Biochemist: Which surface of the target does this minibinder cover?

Structural biologist: The target is a CarD C-terminal domain-containing protein from Holdemania. The binder lays its fourth strand along a target strand, while its second helix covers neighbouring loops and helices. Every structure and binding verdict here comes from computation, not experiment.

Biochemist: These are the sequences we begin with.

Target: MSIDQKRICLRKALKNGRIEIEIHLLKGGTSFMFKEKDYVRYGSRGIFQVEQIIKKELKPRHPETCYVLSSVYGIHTQIVTPASNPQLRRVMNREEIDRMIDEMPLLESDWIDDKRKREETYRSILEEGDGHKLAQLIISIYSQKQDKLKDRKSLSRTDAEMLERAEDLLHEEISLSFKIKKEEVADYLLSRLKNK

Starting binder: MKIEFPPKIKYKDGLSIYVSIPEDGKDEYLVNVFRVSSDIHEYIEQKVPKSEKSEKLIEKIRKIVEKGISSKEDFDEVLELLDELQRSSKKE

Predicted starting complex, target first:
């Protein structure tokens, strides 16, 4: 199946009145895990907002309830995905984030020496998007960064990228729940973690 | 002008990627992805500003897709490059 055929099918479904009709039906009768305007975490892709709930035939002859998701941060990204997608998670609320931040100073590094195992583990954590595991990952890489700095060395490119990705994901969720600008989250965290 | 990546896959999961420049003089790619796995079919659309970085990432994706996505490693690499595209515009 060519890309043009898939675009036509998807655009036809989006441009025809079917999507509007399906939205009315979904709003009128069904209980959903998420509702329009809810924020969701989509794995390693970050925070999205539910724009619409539609009935869509993404698999041939299998119409199913789908979310139309729009990115909150970064470049504009729209995703149409089944409501059953297991990578969709509830965003952390303020209380959950406060608890995570308070626990961060108590975390000890669990650095994995084997590069291949470390990369596999970190990729898995980024895809899962669990806040506590992200915090642990950040503490472990940051601790290694400080140790290397004592010898006037730096993190490998891969480890630096993993730290950046993990911080980005966590900052998005903090920015959203605390209603502060994403670029201000790093300073907020430093202030809060320093001297409690 | 439209740029189409060749489709095909020898790995059971799949990606169909379509990259187009939406209009004359526009400095923006439209990247459409139809992703297939055993349990999930999804459609992703990204509006990606043209830059040296985004062009390199799209070229990397093109090369992998042209050889054919034949393993989970190939599939995952393309997904990671697409995620990097999403993040790349934040630097500006």
């Amino acid at each position: 199946m060519s890309i043009d055929q898939k675009r036509i099918c998807l655009r036809k479904a989006l441009k025809n009145g079917r999507i509007e009709i399906e939205i009315h039906l979904l709003k009128g009768g069904t209980s959903f895990m998420f509702k329009e305007k809810d924020y969701v975490r989509y794995g390693s892709r970050g925070i999205f907002q539910v724009e619409q709930i539609i009935k869509k035939e993404l698999k041939p002859r299998h119409p199913e309830t789908c979310y139309v998701l729009s990115s909150v941060y970064g470049i504009h990204t729209q995703i149409v995905t089944p409501a059953s997608n297991p990578q969709l998670r509830r965003v952390m609320n303020r209380e959950e984030i406060d608890r995570m931040i308070d626990e961060m100073p108590l975390l000890e590094s669990d650095w994995i020496d084997d590069k291949r195992k470390r990369e596999e583990t970190y990729r898995s954590i980024l895809e899962e998007g669990d806040g506590h595991k992200l915090a642990q990952l950040i503490i472990s890489i940051y601790s290694q960064k400080q140790d290397k700095l004592k010898d006037r060395k730096s993190l490998s490119r891969t480890d630096a990228e993993m730290l950046e990705r993990a911080e980005d994901l966590l900052h998005e969720e903090i920015s959203l729940s605390f209603k502060i600008k994403k670029e201000e989250v790093a300073d907020y965290l430093l202030s809060r973690l320093k001297n409690k | 002008m439209k740029i189409e990546f060749p489709p095909k896959i020898k790995y059971k999961d799949g990606l169909s990627i379509y990259v187009s420049i939406p209009e004359d003089g526009k400095d923006e790619y439209l990247v459409n992805v139809f992703r297939v796995s055993s349990d999930i079919h999804e459609y992703i659309e990204q509006k990606v500003p043209k830059s040296e970085k985004s062009e390199k990432l799209i070229e990397k994706i093109r090369k992998i897709v042209e050889k054919g996505i034949s393993s989970k490693e190939d599939f995952d690499e393309v997904l990671e490059l697409l995620d990097e595209l999403q993040r790349s515009s934040k630097k500006e």

In the first round, does Glu4His/Glu42Ser hurt binding?

Structural biologist: Yes, predicted binding drops sharply. The binder's Glu42, on strand 4, hydrogen-bonds to the target's Tyr42 and Thr81 and forms a salt bridge with its Arg45. Serine is short and uncharged, and the variant has no reliable placement. Binder Glu4 has no steady contact, but either swap could be responsible.

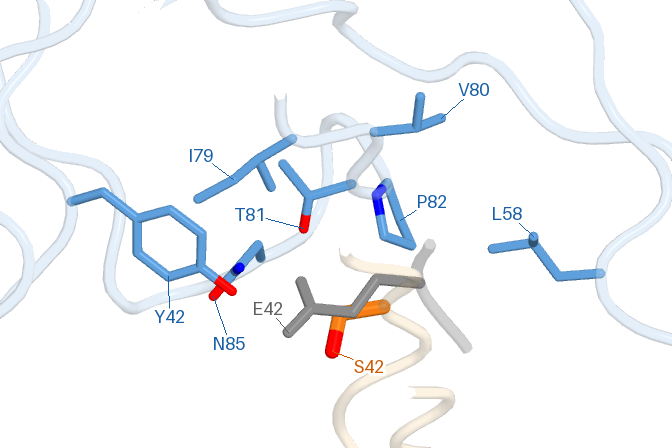
Glu42Ser near the target's Tyr42 and Thr81, with the old side chain gray, the new one orange and target residues blue. Dashes in these pictures mark polar contacts in a single prediction; only those that persist from model to model count as bonds in the text.

Biochemist: Does Tyr18Asn/Tyr43Phe make a better or a worse binder?

Structural biologist: A much worse one, by prediction, with no dependable docking. Binder Tyr43 pairs with target Val80 through its backbone, which phenylalanine could also do. Binder Tyr18, on strand 2, makes no lasting target contact, so the interface doesn't explain this.

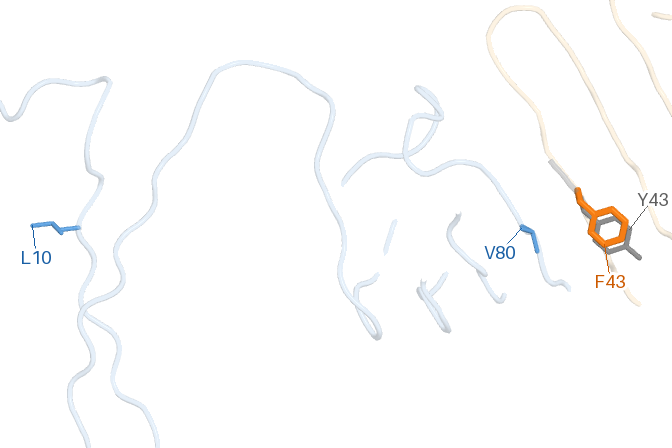
Tyr43Phe beside the target's Leu10 and Val80.

Biochemist: How does Glu45Tyr/Lys47His compare with the starting design?

Structural biologist: It falls far short in predicted affinity. The binder's Glu45 and Lys47 make backbone hydrogen bonds to the target's Gln78 and His76, respectively. The variant finds no convincing position, so side chains may matter even where the backbone does the pairing.

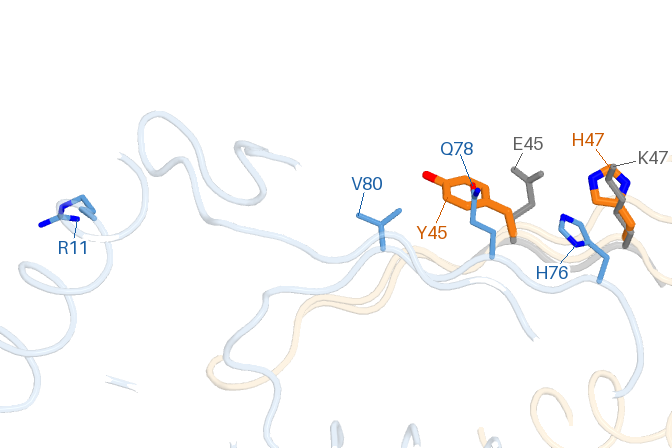
Glu45Tyr/Lys47His with the target's Arg11, His76 and Gln78.

Biochemist: Is Glu45Leu/Arg87Glu harmful?

Structural biologist: Yes, severely, in the model. Binder Arg87, on helix 2, lies against target Arg165, so reversing its charge looks attractive. But the strand also loses its glutamate, and the complex becomes too uncertain to show any new salt bridge.

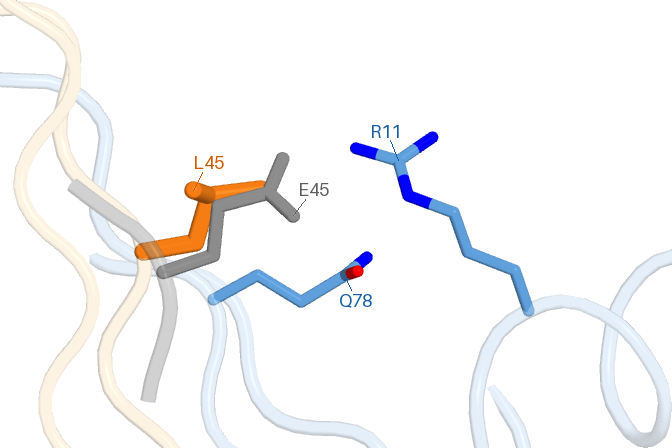
Overlay of Glu45Leu near the target's Arg11 and Gln78.

Biochemist: Better or worse with Phe34Leu/Arg35Glu?

Structural biologist: Predicted to be far worse. On binder strand 3, Phe34 only grazes target Leu58, and Arg35 sits near the like-charged target Arg45. Glutamate could relieve that repulsion, yet no credible binding mode emerges. These contacts don't account for the loss.

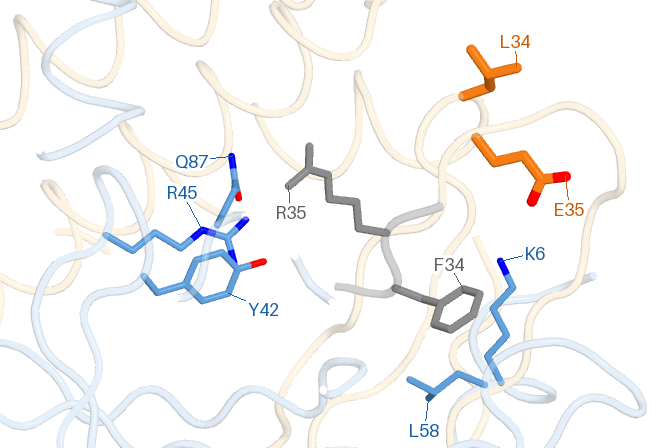
Overlay of Phe34Leu/Arg35Glu near the target's Arg45 and Leu58.

Biochemist: How does Tyr18Gln/Glu45Asn measure up?

Structural biologist: Its expected affinity is far lower, and its placement is unresolved. Asparagine at binder position 45 generally suits strands poorly, which might weaken the pairing with target Gln78. Alternatively, losing the ring of binder Tyr18 could unsettle the fold.

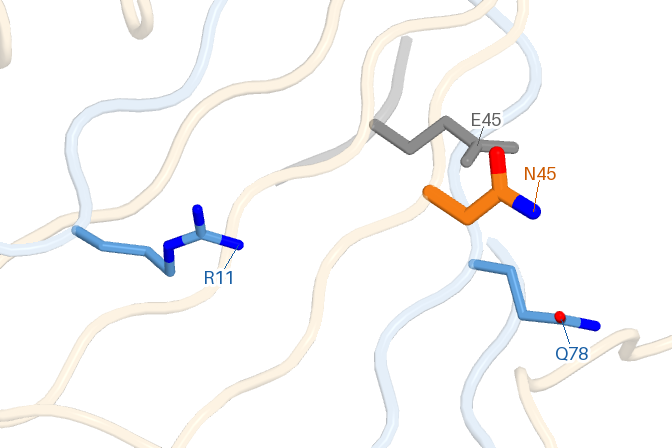
Glu45Asn with the target's Arg11 and Gln78.

Biochemist: Does Phe34Glu/Asp39Glu damage binding?

Structural biologist: Yes, heavily, as computed, leaving no trustworthy arrangement. The binder's Asp39 is a loop residue without a steady target contact, and its Phe34 is peripheral to the interface. Perhaps that ring supports the binder's own sheet.

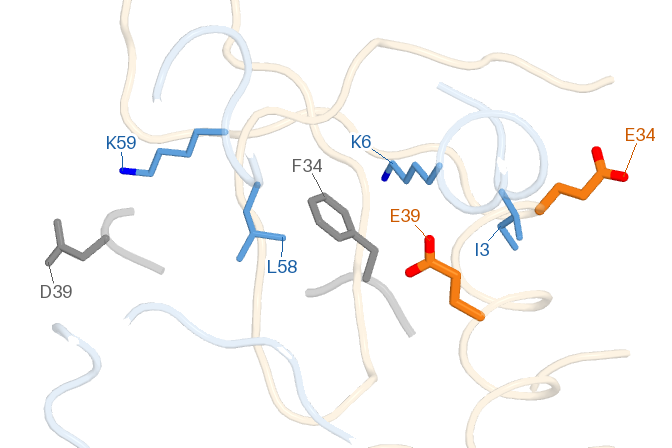
Overlay of Phe34Glu/Asp39Glu near the target's Leu58 and Lys59.

Biochemist: Which way does Leu30Gln/Gln86Ile take it?

Structural biologist: Toward much weaker predicted binding, with no settled pose. Binder Gln86, on helix 2, hydrogen-bonds to the backbone of target Arg45 and rests on target Ile75. An isoleucine side chain cannot make that bond. Binder Leu30 has no regular target contact, though making it polar could disturb the fold.

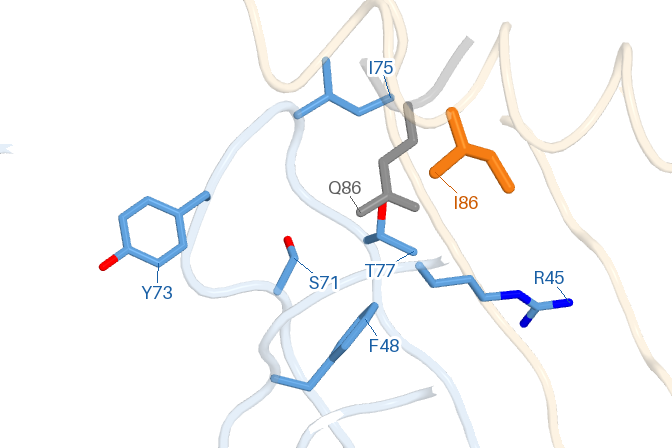
Overlay of Gln86Ile among the target's Arg45, Ile75 and Thr77.

Biochemist: Where does Glu42Thr/Lys60Arg stand against the starting design?

Structural biologist: It outperforms it in predicted affinity and becomes the current lead. Binder Thr42 keeps the hydrogen bond and packing with target Thr81, while giving up the target's Tyr42 and Arg45. Unlike serine, threonine is branched and favors strands, which may help. Binder position 60, on helix 1, has no steady target contact before or after, though its share can't be separated.

Elsewhere, binder Asp39 gains a salt bridge to target Lys59, binder Ile44 packs against target Arg45, and binder Asp83 hydrogen-bonds to target Ser44. The binder's Arg35 also no longer crowds the target's Arg45.

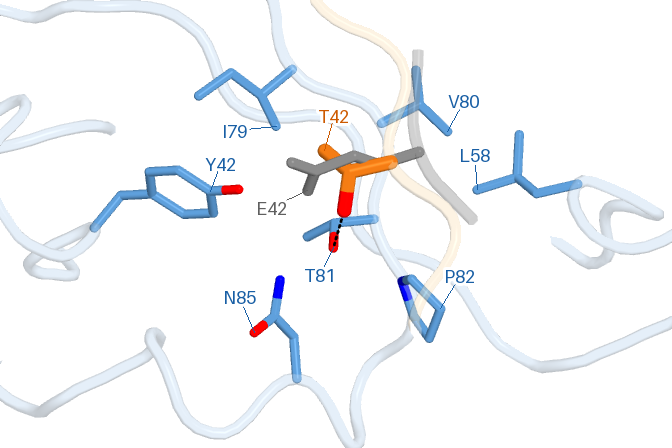
Glu42Thr with the target's Tyr42, Val80 and Thr81.

Biochemist: Does adding Asn32Glu/Lys47His hurt the current lead?

Structural biologist: No, it is predicted to help, and both swaps carry forward. Binder His47 keeps lysine's backbone pairing and packing with target His76, and position 32, on strand 3, still has no steady contact. Binder Gln86 gains packing on target Thr77, while binder Ile40 and Ser89 stop packing on target Pro86 and Ile75, respectively.

Those small changes don't clearly explain the gain. Still, histidine is tolerated here, which casts suspicion on Glu45Tyr in their earlier combination.

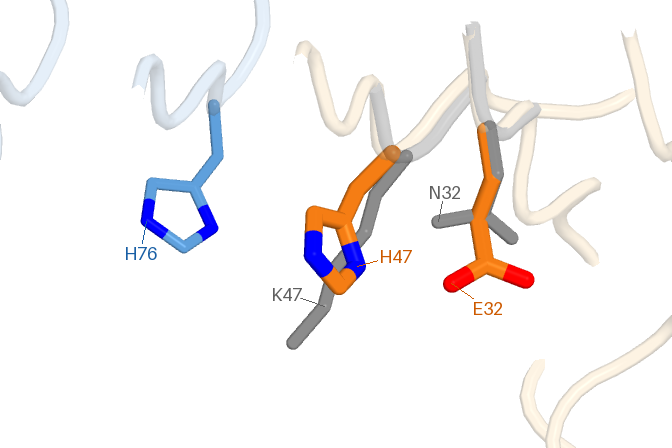
Asn32Glu/Lys47His, shown with the target's His76.

Biochemist: Is Phe34Leu/Glu45Gln a step up or down?

Structural biologist: A long way down in predicted binding. Binder Gln45 retains the backbone pairing with target Gln78, and position 34 has no steady contact with either side chain, yet the binder shifts on the target. The lost charge or the lost ring could be the cause.

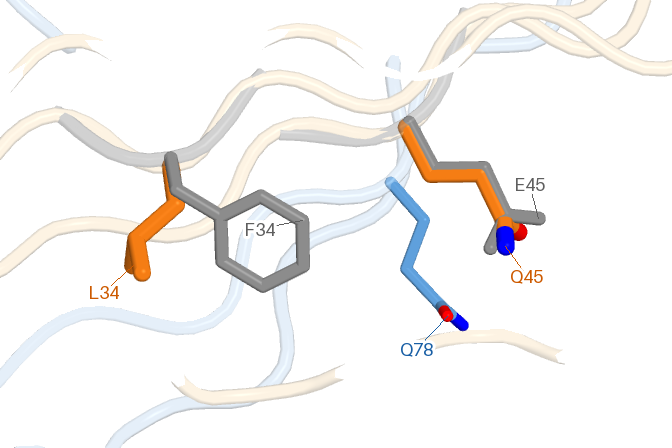
Phe34Leu/Glu45Gln, shown with the target's Gln78.

Biochemist: How does His41Pro/Thr42Asp compare with the current lead?

Structural biologist: It trails far behind in modelled affinity. Binder Pro41 still packs on the target's Leu58 and Lys59, and adds its Pro82. Binder Asp42 trades the hydrogen bond to target Thr81 for one to target Tyr42.

Despite some new contacts nearby, binder Asp39 loses its salt bridge, Gln86 loses a hydrogen bond to target Arg45 and its packing on target Thr77, and binder Arg35 approaches target Arg45 again. Proline and aspartate are both poor strand formers, so I suspect a distorted strand.

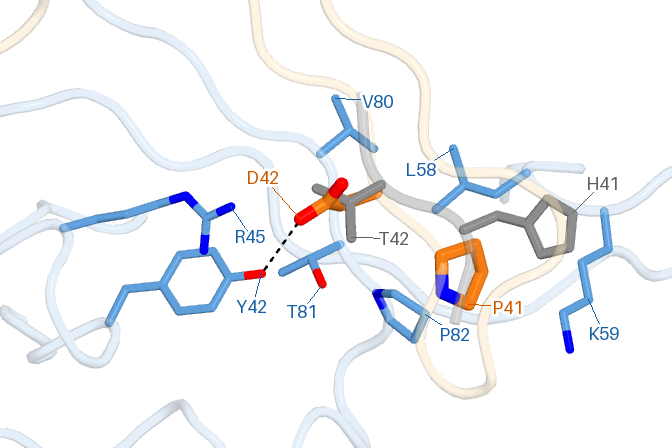
His41Pro/Thr42Asp near the target's Tyr42, Leu58, Lys59 and Thr81.

Biochemist: Does His41Phe/Gln46Ala weaken binding?

Structural biologist: Yes, greatly, the prediction says. Binder Phe41 keeps target Leu58 and gains a backbone hydrogen bond to target Thr81, but leaves target Lys59. Binder Ala46 still touches target Thr77 but cannot replace glutamine's hydrogen bond to target Arg45. The binder moves, its Thr42 picking up target Tyr42 and its Asp83 releasing target Ser44. Those lost polar links may outweigh the new ones.

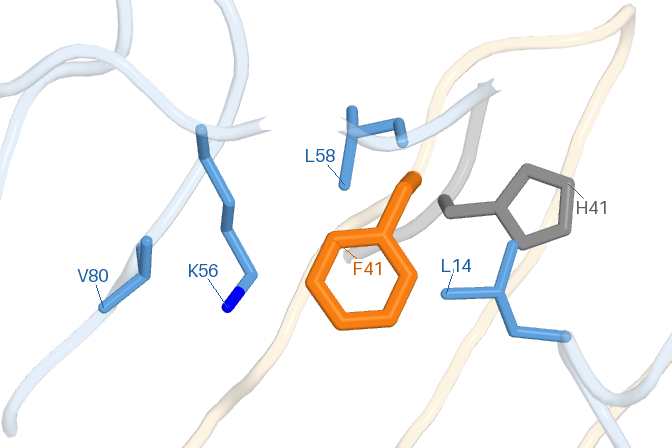
Overlay of His41Phe near the target's Leu58 and Val80.

Biochemist: Better or worse with Tyr43Pro/His47Phe?

Structural biologist: Far worse, as modelled, with no reliable docking. These binder positions pair with the target's Val80 and His76. Proline lacks a backbone amide hydrogen, so it plausibly breaks the pairing with Val80, though the phenylalanine may contribute too.

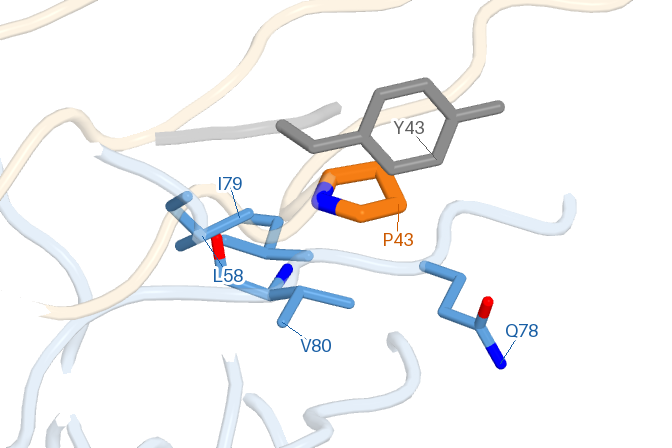
Overlay of Tyr43Pro near the target's Ile79 and Val80.

Biochemist: How does Pro49Glu/Glu80Ala fare against the current lead?

Structural biologist: Its predicted affinity is much lower, and its position is uncertain. Binder Pro49 packs on target Ile75, and binder Glu80, on helix 2, forms a salt bridge with target Arg123. The swaps put a charge beside a hydrophobic residue and remove one that had a partner. Either could be costly.

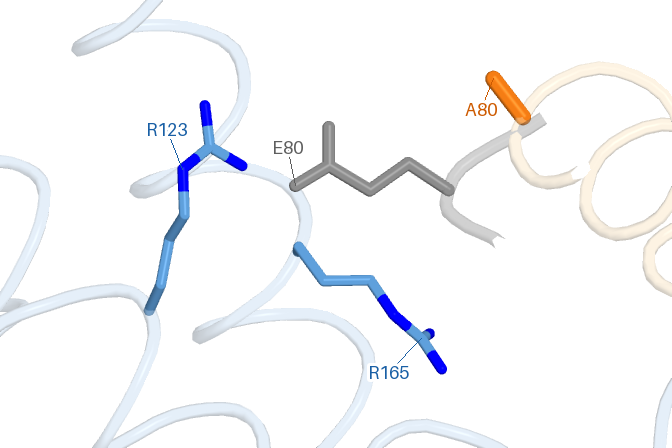
Glu80Ala with the target's Arg123 and Arg165.

Biochemist: Does Glu45Met/Leu82Ile set binding back?

Structural biologist: Yes, the computed loss is large, and no convincing complex forms. Binder Leu82, on helix 2, merely brushes target Arg45, and branched isoleucine may suit that helix less well. Methionine could in principle keep the backbone pairing with target Gln78, but again the binder's Glu45 charge is gone.

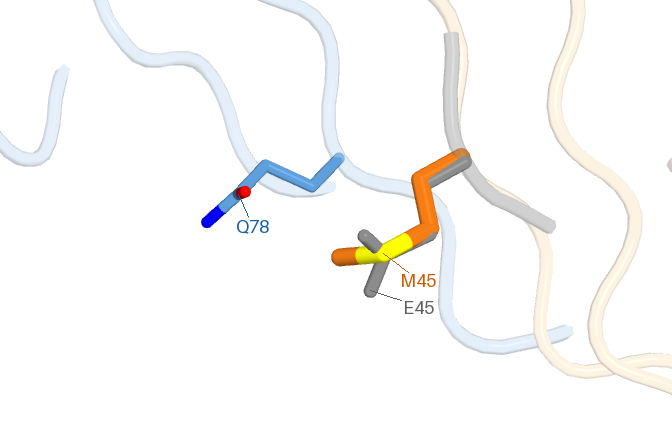
Overlay of Glu45Met beside the target's Gln78.

Biochemist: Which design comes out best overall?

Structural biologist: The one carrying Asn32Glu/Glu42Thr/Lys47His/Lys60Arg. It is predicted to bind far better than the start, with a confidently modelled interface.

Final binder: MKIEFPPKIKYKDGLSIYVSIPEDGKDEYLVEVFRVSSDIHTYIEQHVPKSEKSEKLIERIRKIVEKGISSKEDFDEVLELLDELQRSSKKE

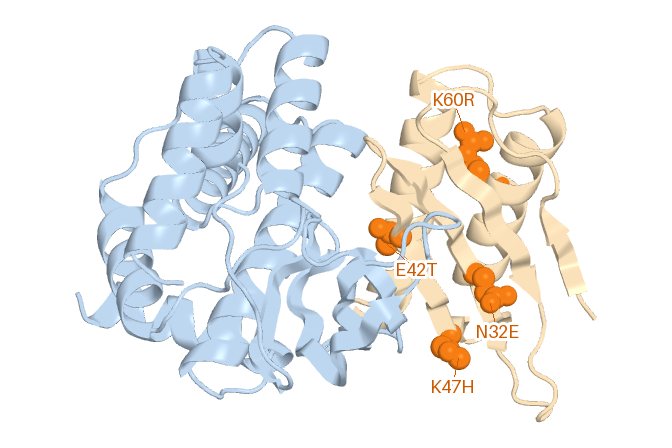
The final complex, with the target pale blue, the binder pale orange and the changed side chains as orange spheres.

Biochemist: What does this target want from a binder?

Structural biologist: The predictions favor an intact strand, with binder Tyr43, Glu45 and His47 pairing with target Val80, Gln78 and His76. Threonine suits binder position 42, against target Thr81. Nonpolar binder residues supply packing: Ile40 on target Pro82, Ile44 on target Ile79, and Val48 and Pro49 on target Ile75. Binder His41 covers target Leu58 and Lys59.

Around that strand, they favor the binder's Gln46 and Gln86 hydrogen-bonding to target Arg45, and its acidic Asp39, Glu80 and Asp83 meeting target Lys59, Arg123 and Arg165, respectively. Binder Arg87 pairs with target Asp168.

They argue against proline within the binder's paired stretch, serine or aspartate at its position 42, and replacing its Glu45, Phe34 or Tyr18. Since every swap came with a partner, those warnings remain inferences about the individual residues.